The starting design was a nanobody modelled against a helical stretch of a DUF4226 domain-containing protein from Mycolicibacterium, touching it with all three CDR loops and part of its framework.

The nanobody: QVQLVESGGGLVQAGGSLRLSCAASGSTSSIIYSGWYRQAPGKQRELVAAISKSGRTVYADSVKGRFTLSRDNAKNTVYLQMNSLKPEDTAVYYCNVLALALYWGQGTQVTVSS

The target: MAGEKGSEESAAGISEREEQLVDRNARAIEIDRDLDAIVKGAHDSMLDYRERLDRISAEIEQHVSTMQSQLSDTPMGTAELHRFLLAKQQQIATILAEAQADASRRREQLARLNYPNRLDR

Structure prediction before any mutation:
Amino acid sequence: MAGEKGSEESAAGISEREEQLVDRNARAIEIDRDLDAIVKGAHDSMLDYRERLDRISAEIEQHVSTMQSQLSDTPMGTAELHRFLLAKQQQIATILAEAQADASRRREQLARLNYPNRLDR
Amino acid sequence: QVQLVESGGGLVQAGGSLRLSCAASGSTSSIIYSGWYRQAPGKQRELVAAISKSGRTVYADSVKGRFTLSRDNAKNTVYLQMNSLKPEDTAVYYCNVLALALYWGQGTQVTVSS
């Protein structure tokens, strides 16, 4: 009774530790995969924001290039340029707000990836 | 945020020259457009010259050939060289910059006497 009970507890203790190690390893692998997905998503989003900002810069470049024929002595050309620049400022502000919100969401996702410390107990 | 400091205005005789400066400080790497505008008394503000991020320039017809816009990236400064000045060039000259917002200088007076 005591010897069998001690042997069973010792074998159960070893088997339980092995299961905890396998489970902890599986959780770590899953967390690593989730981390990789978050990092890839952040990278893809940064590329998208950069491309959108580059397009706005290119639009300003093209507008400046065409204004030479439209900037003869009229106040309307000046007002048109001013309105155009204000619209571009708003587009830039929108992109930056989206990037800030995206960064906040990804910080929350990362915070939820905490590796469990409880298995050591 | 960008701060602009304009300088170089003053009184000059017709046919003379002035060089205006617009020095930018702060987050200057985000600047994608710089320009000079002017406003004469009783008139609307009008574009004089502009320079894009790549260095492409545009000029109002009334100043083309007389005014030259240039940029010194090391000093974050845009210059307007004004040659062959005429009394009709008399105005307050404003620098502006597009970055994360549209920024304006406080203006510098240019007065051309006949």
């Amino acid at each position: 009774m005591a010897g069998e009970k001690g042997s069973e507890e010792s074998a159960a203790g070893i088997s339980e530790r092995e299961e905890q190690l396998v489970d902890r390893n599986a959780r770590a692998i899953e967390i690593d995969r989730d981390l990789d997905a978050i990092v890839k998503g952040a990278h893809d989003s940064m590329l998208d924001y950069r491309e959108r900002l580059d397009r706005i810069s290119a639009e300003i470049e093209q507008h400046v290039s065409t204004m030479q024929s439209q900037l003869s002595d009229t106040p309307m050309g000046t007002a048109e340029l001013h309105r155009f620049l204000l619209a571009k400022q708003q587009q830039i502000a929108t992109i930056l707000a989206e990037a800030q919100a995206d960064a906040s969401r990804r910080r929350e996702q990362l915070a939820r990836l905490n590796y469990p410390n409880r298995l050591d107990r | 945020q960008v701060q602009l400091v304009e300088s170089g205005g003053g009184l000059v005789q017709a046919g003379g020259s002035l060089r205006l400066s617009c020095a930018a400080s702060g987050s200057t790497s985000s600047i994608i457009y710089s320009g000079w505008y002017r406003q004469a008394p009783g008139k609307q503000r009008e574009l004089v010259a502009a320079i894009s991020k790549s260095g492409r320039t545009v000029y109002a017809d009334s100043v083309k050939g007389r005014f030259t816009l240039s940029r010194d990236n090391a000093k974050n400064t845009v210059y307007l060289q004004m040659n062959s000045l005429k009394p009709e060039d008399t105005a307050v000259y404003y620098c502006n910059v597009l970055a994360l917002a549209l920024y304006w200088g406080q203006g510098t007076q240019v007065t051309v006497s006949s």

Numbering runs sequentially along each chain, not by an antibody scheme. All structures and outcomes here were computed, and none was measured in an experiment.

In CDR1, I32 and Y33 lay against target I60, with Y33 also reaching L85. In CDR2, S52 and S54 hydrogen-bonded to target E61, R56 rested on S65, and V58 met V64, M67 and Q68. Framework residues Y37 and L47 contacted target T78, and L47 also touched L81. The CDR3 leucines L98, L100 and L102 sat on target Q89, L96 and L85, respectively. Swaps below always name binder residues, and each candidate was built on the running best.

For L98E, predicted binding to the target was lower. The leucine had rested against target Q89, and the glutamate variant could not be placed reliably. A charged group probably made a poor substitute for that nonpolar contact.

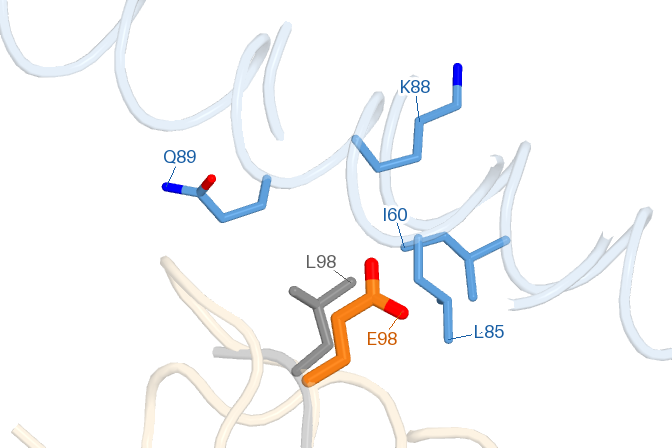
L98E overlaid on the earlier pose near target L85, K88 and Q89, with the old side chain gray, the new one orange and target residues blue. In every panel, a dashed line is a polar contact in that particular model; the discussion ignores those that don't recur across predictions.

What Y33D/L102I produced was weaker predicted binding. Both original residues had touched target L85, and Y33 also covered I60. No dependable pose emerged. Aspartate seems ill-suited to those greasy neighbors, but the two swaps could not be judged separately.

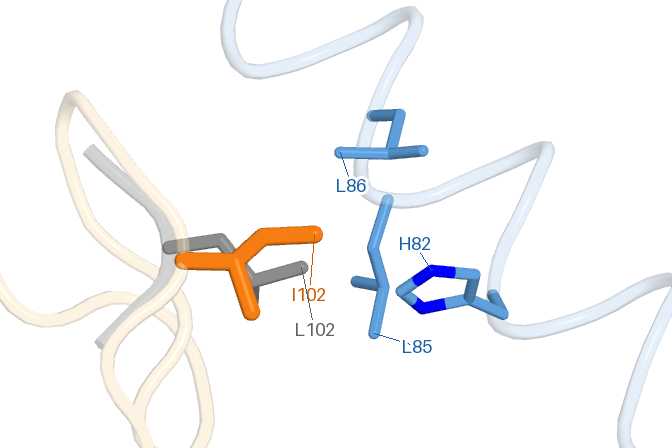
L102I overlaid on the earlier pose, beside target H82, L85 and L86.

Under S52K/S54N, the modelled interface became weaker. Both serines had hydrogen-bonded to target E61, and without them the docking was uncertain. Lysine might seem a natural partner for glutamate, but it is far longer than serine and may not have fitted. Either swap could have been responsible.

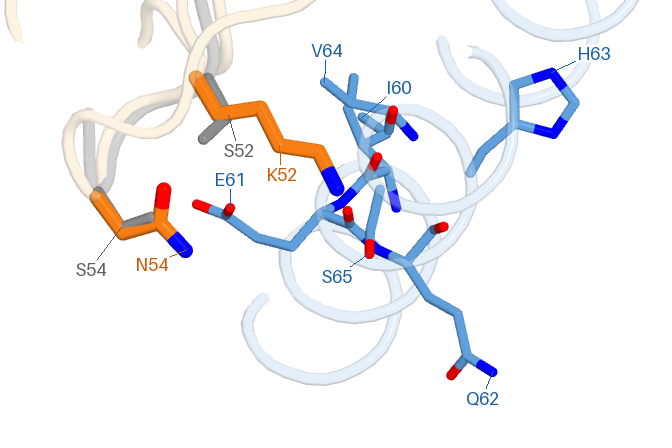
S52K/S54N overlaid on the earlier pose, along target I60 to S65.

Applied to the running best, L98K was predicted to disfavor binding. It replaced the leucine lying on target Q89 and gave no trustworthy pose. Both charges had now fared poorly here, suggesting that the site preferred a nonpolar side chain.

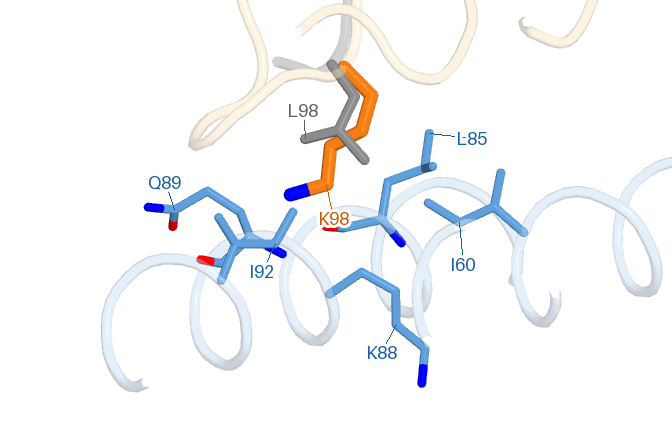
L98K overlaid on the earlier pose, near target L85, K88, Q89 and I92.

With Y33R applied, computed binding was reduced. The tyrosine ring had covered target I60 and L85, whereas the arginine variant found no clear placement. Those hydrocarbon side chains offer nothing to offset a buried charge, a likely reason for the loss.

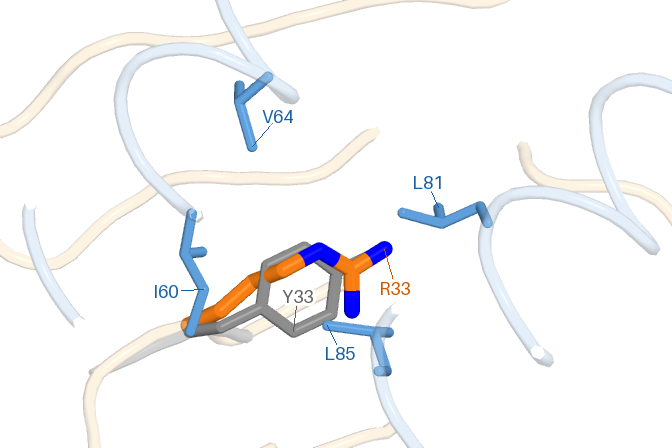
Y33R overlaid on the earlier pose, among target I60, V64, L81 and L85.

With S52N introduced, the predicted affinity fell. Serine's hydroxyl had bonded to target E61, and although asparagine can also donate hydrogen bonds, the resulting pose was unreliable. The size and reach of the donor apparently mattered.

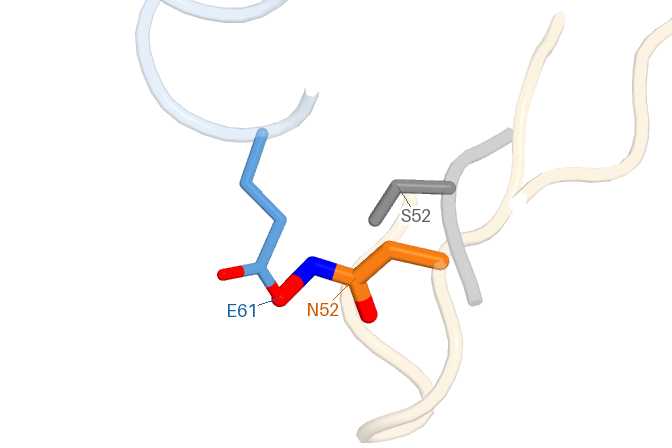
S52N beside target E61.

For S54L, predicted binding was higher. Serine had held target E61 through both its backbone and its side chain. Leucine kept the backbone hydrogen bond and traded the other for packing against E61. Glutamate has a nonpolar stem, and covering it may have been worth more than the hydroxyl's bond. This candidate became the running best.

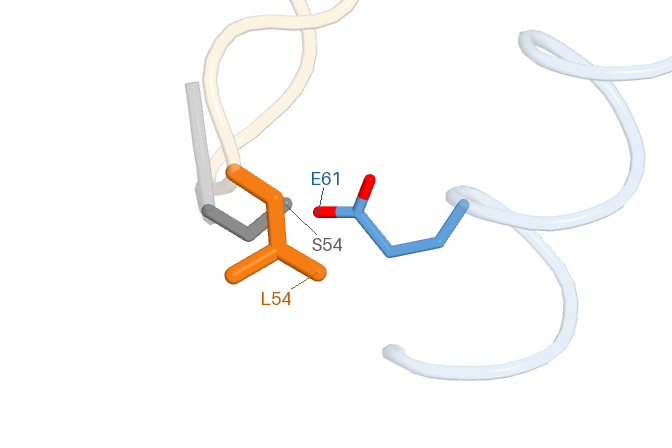
S54L beside target E61.

What V58R produced was essentially unaltered binding in the prediction. Valine had been touching target M67, while arginine lay against V64 and hydrogen-bonded to its backbone. Elsewhere, binder S52 gained packing on target E61 and binder D61 a backbone bond to D73, but binder R56 and T57 lost their contacts with S65 and Q68. Gains and losses seemed to cancel, and valine stayed.

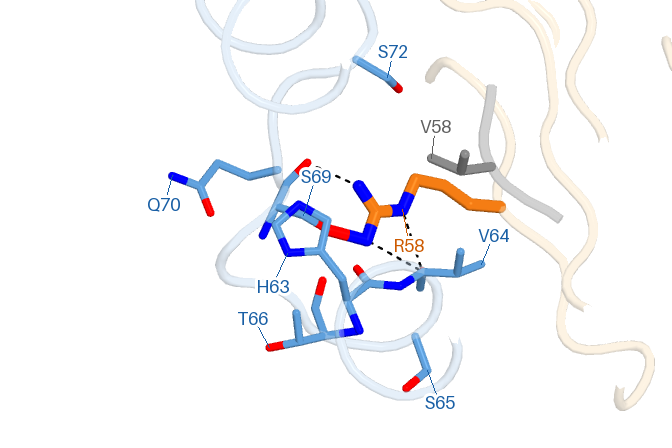
V58R with target H63, V64, S65 and T66.

Under Y33K, the modelled interface became much weaker. In the running best, the tyrosine sat among target I60, L81 and L85, and with lysine the complex had no convincing arrangement. As with arginine, the probable cost was a charge in a hydrophobic patch.

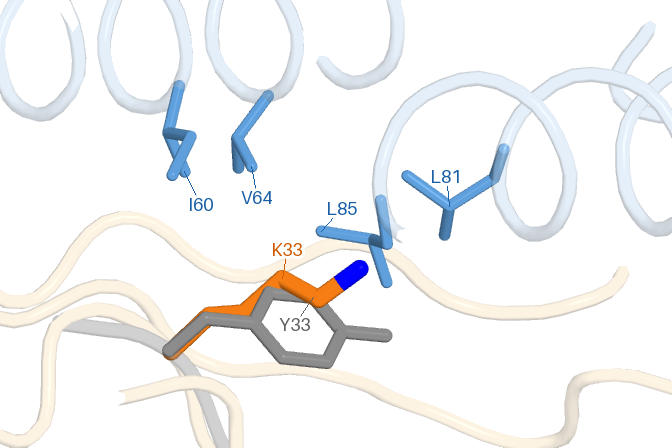
Y33K overlaid on the earlier pose, among target I60, V64, L81 and L85.

Applied to the running best, L54E/L102I disfavored binding in the model. L54 had lain on target E61, while L102 now touched L86 and Q89 and made a backbone hydrogen bond to the latter. The variant's position was uncertain. Repulsion between two glutamates is plausible, though L102I was never tried alone and may have contributed.

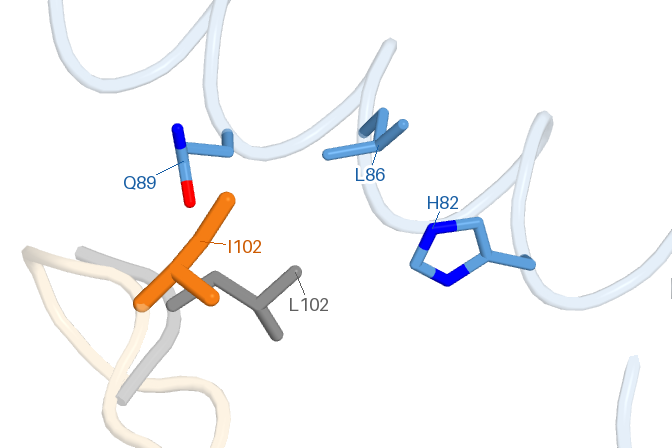
L102I overlaid on the earlier pose, beside target H82, L86 and Q89.

With L54V/V58W applied, predicted binding was sharply reduced. The original residues had contacted target E61 and M67, respectively, and their replacements yielded no credible docking. Valine may have been too short to cover E61, or tryptophan too bulky for its site; the pair left that open.

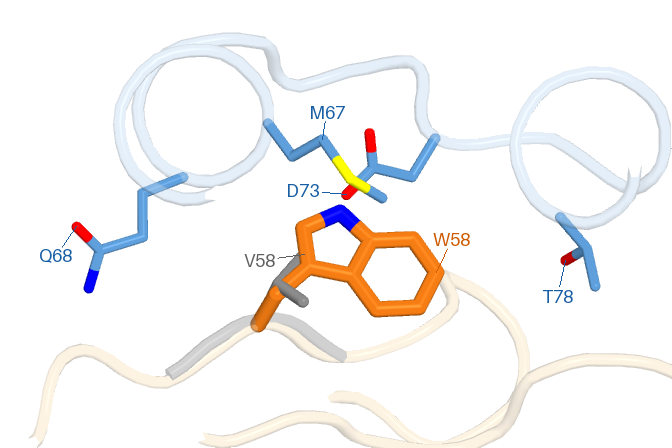
V58W overlaid on the earlier pose, near target M67, Q68, D73 and T78.

With S52T introduced, the computed affinity rose. Threonine preserved serine's hydrogen bond to target E61 and its contact with V64, and added packing against E61. Unlike asparagine, it retains a hydroxyl at the same reach, so its extra methyl group probably filled space without disturbing the bond. The swap joined S54L in the running best.

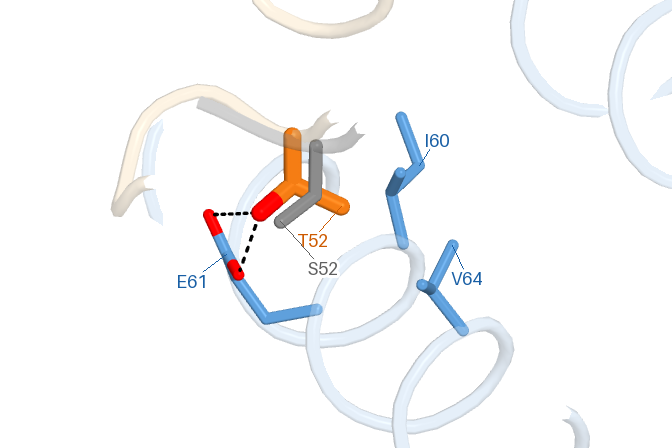
S52T with target I60, E61 and V64.

For K53R/R56I, predicted binding was about steady. Position 53 bonded to target E61 through its backbone with either side chain. At 56, isoleucine gave up arginine's salt bridge and packing with E61, kept S65 and picked up V64. The salt bridge thus looked dispensable, at least in this pairing. Neither swap was kept.

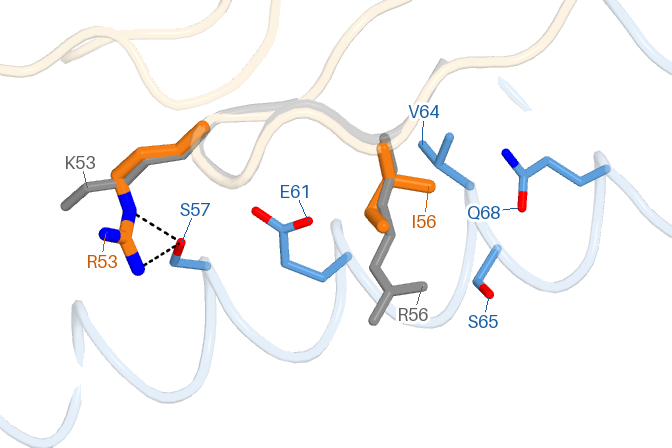
K53R/R56I with target S57, E61, V64, S65 and Q68.

What Y33I/R56L produced was much tighter predicted binding. Tyrosine had been touching target I60, V64, L81 and L85, and the smaller isoleucine retained just I60 and L85. L56 left E61, losing the salt bridge, and lay along S65 and Q68.

The framework changed its contacts too: binder Y37 gained a hydrogen bond to target H82, binder A60 met T78, and binder D61 no longer sat close to the like-charged target D73. The nanobody may have settled into a better fit overall, although neither swap can take the credit alone. Both were carried forward.

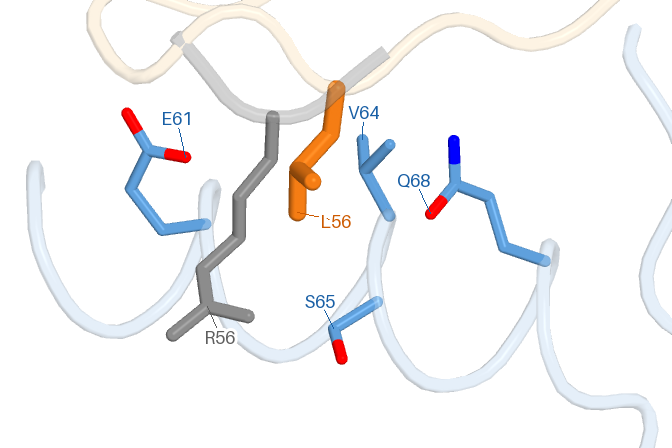
R56L with target E61, V64, S65 and Q68.

Under I33L, the modelled interface became far weaker. Leucine still touched target L85 but lost I60. Farther away, binder L47 lost its backbone bond to target T78, and binder A60 its contact with the same residue. These two side chains are isomers, so shape was the likely cause: isoleucine branches nearer the backbone, which may have let it span both partners. I33 stayed.

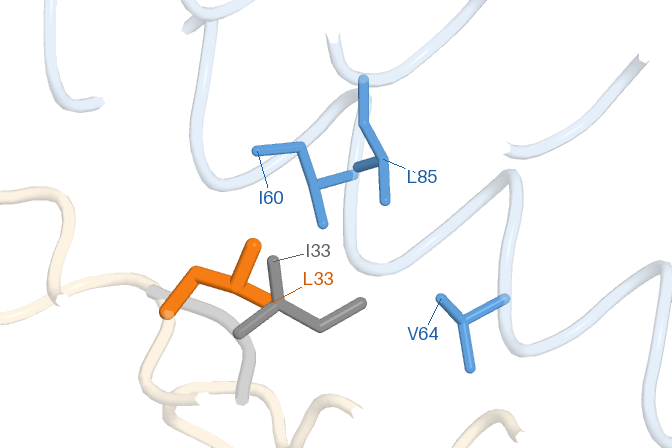
I33L with target I60, V64 and L85.

Applied to the running best, L102P was roughly binding-neutral in the prediction. Leucine and proline both rested on target Q89, and preserving that contact was apparently enough despite the stiffer backbone. Leucine was retained.

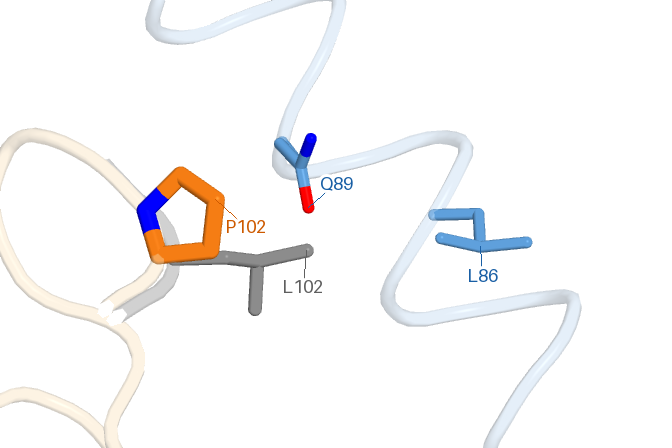
L102P beside target L86 and Q89.

The best design overall carried Y33I/S52T/S54L/R56L. Its predicted binding was far better than that of the start, and its interface was modelled with confidence.

Its sequence: QVQLVESGGGLVQAGGSLRLSCAASGSTSSIIISGWYRQAPGKQRELVAAITKLGLTVYADSVKGRFTLSRDNAKNTVYLQMNSLKPEDTAVYYCNVLALALYWGQGTQVTVSS

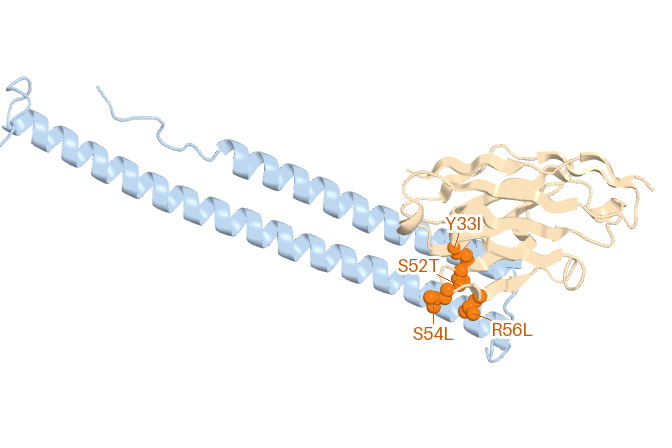
The whole final complex, with the target pale blue, the binder pale orange and the side chains that differ from the start as orange spheres.

So what did this target want? The predictions favored nonpolar cover for target I60 and L85, best supplied by isoleucine at binder position 33, with I32 alongside. At target E61, they favored a small hydroxyl donor at binder 52, preferably threonine, backbone hydrogen bonds from 53 and 54, and leucine packing at 54.

Around that core, the best model placed binder L56 on target S65 and Q68, V58 on V64 and M67, and L98 on Q89 and I92. The framework contributed as well, with binder Y37 at target H82, and L47 and A60 at T78. There appeared to be some latitude for arginine at 58 and proline at 102.

The predictions argued against charges at binder 33 and 98, asparagine at 52, and leucine in place of isoleucine at 33. Lysine at 52, glutamate or valine at 54, tryptophan at 58 and isoleucine at 102 remained suspect, having fared poorly only in pairs. Overall, the models favored closely fitted nonpolar side chains around a few well-placed hydrogen bonds.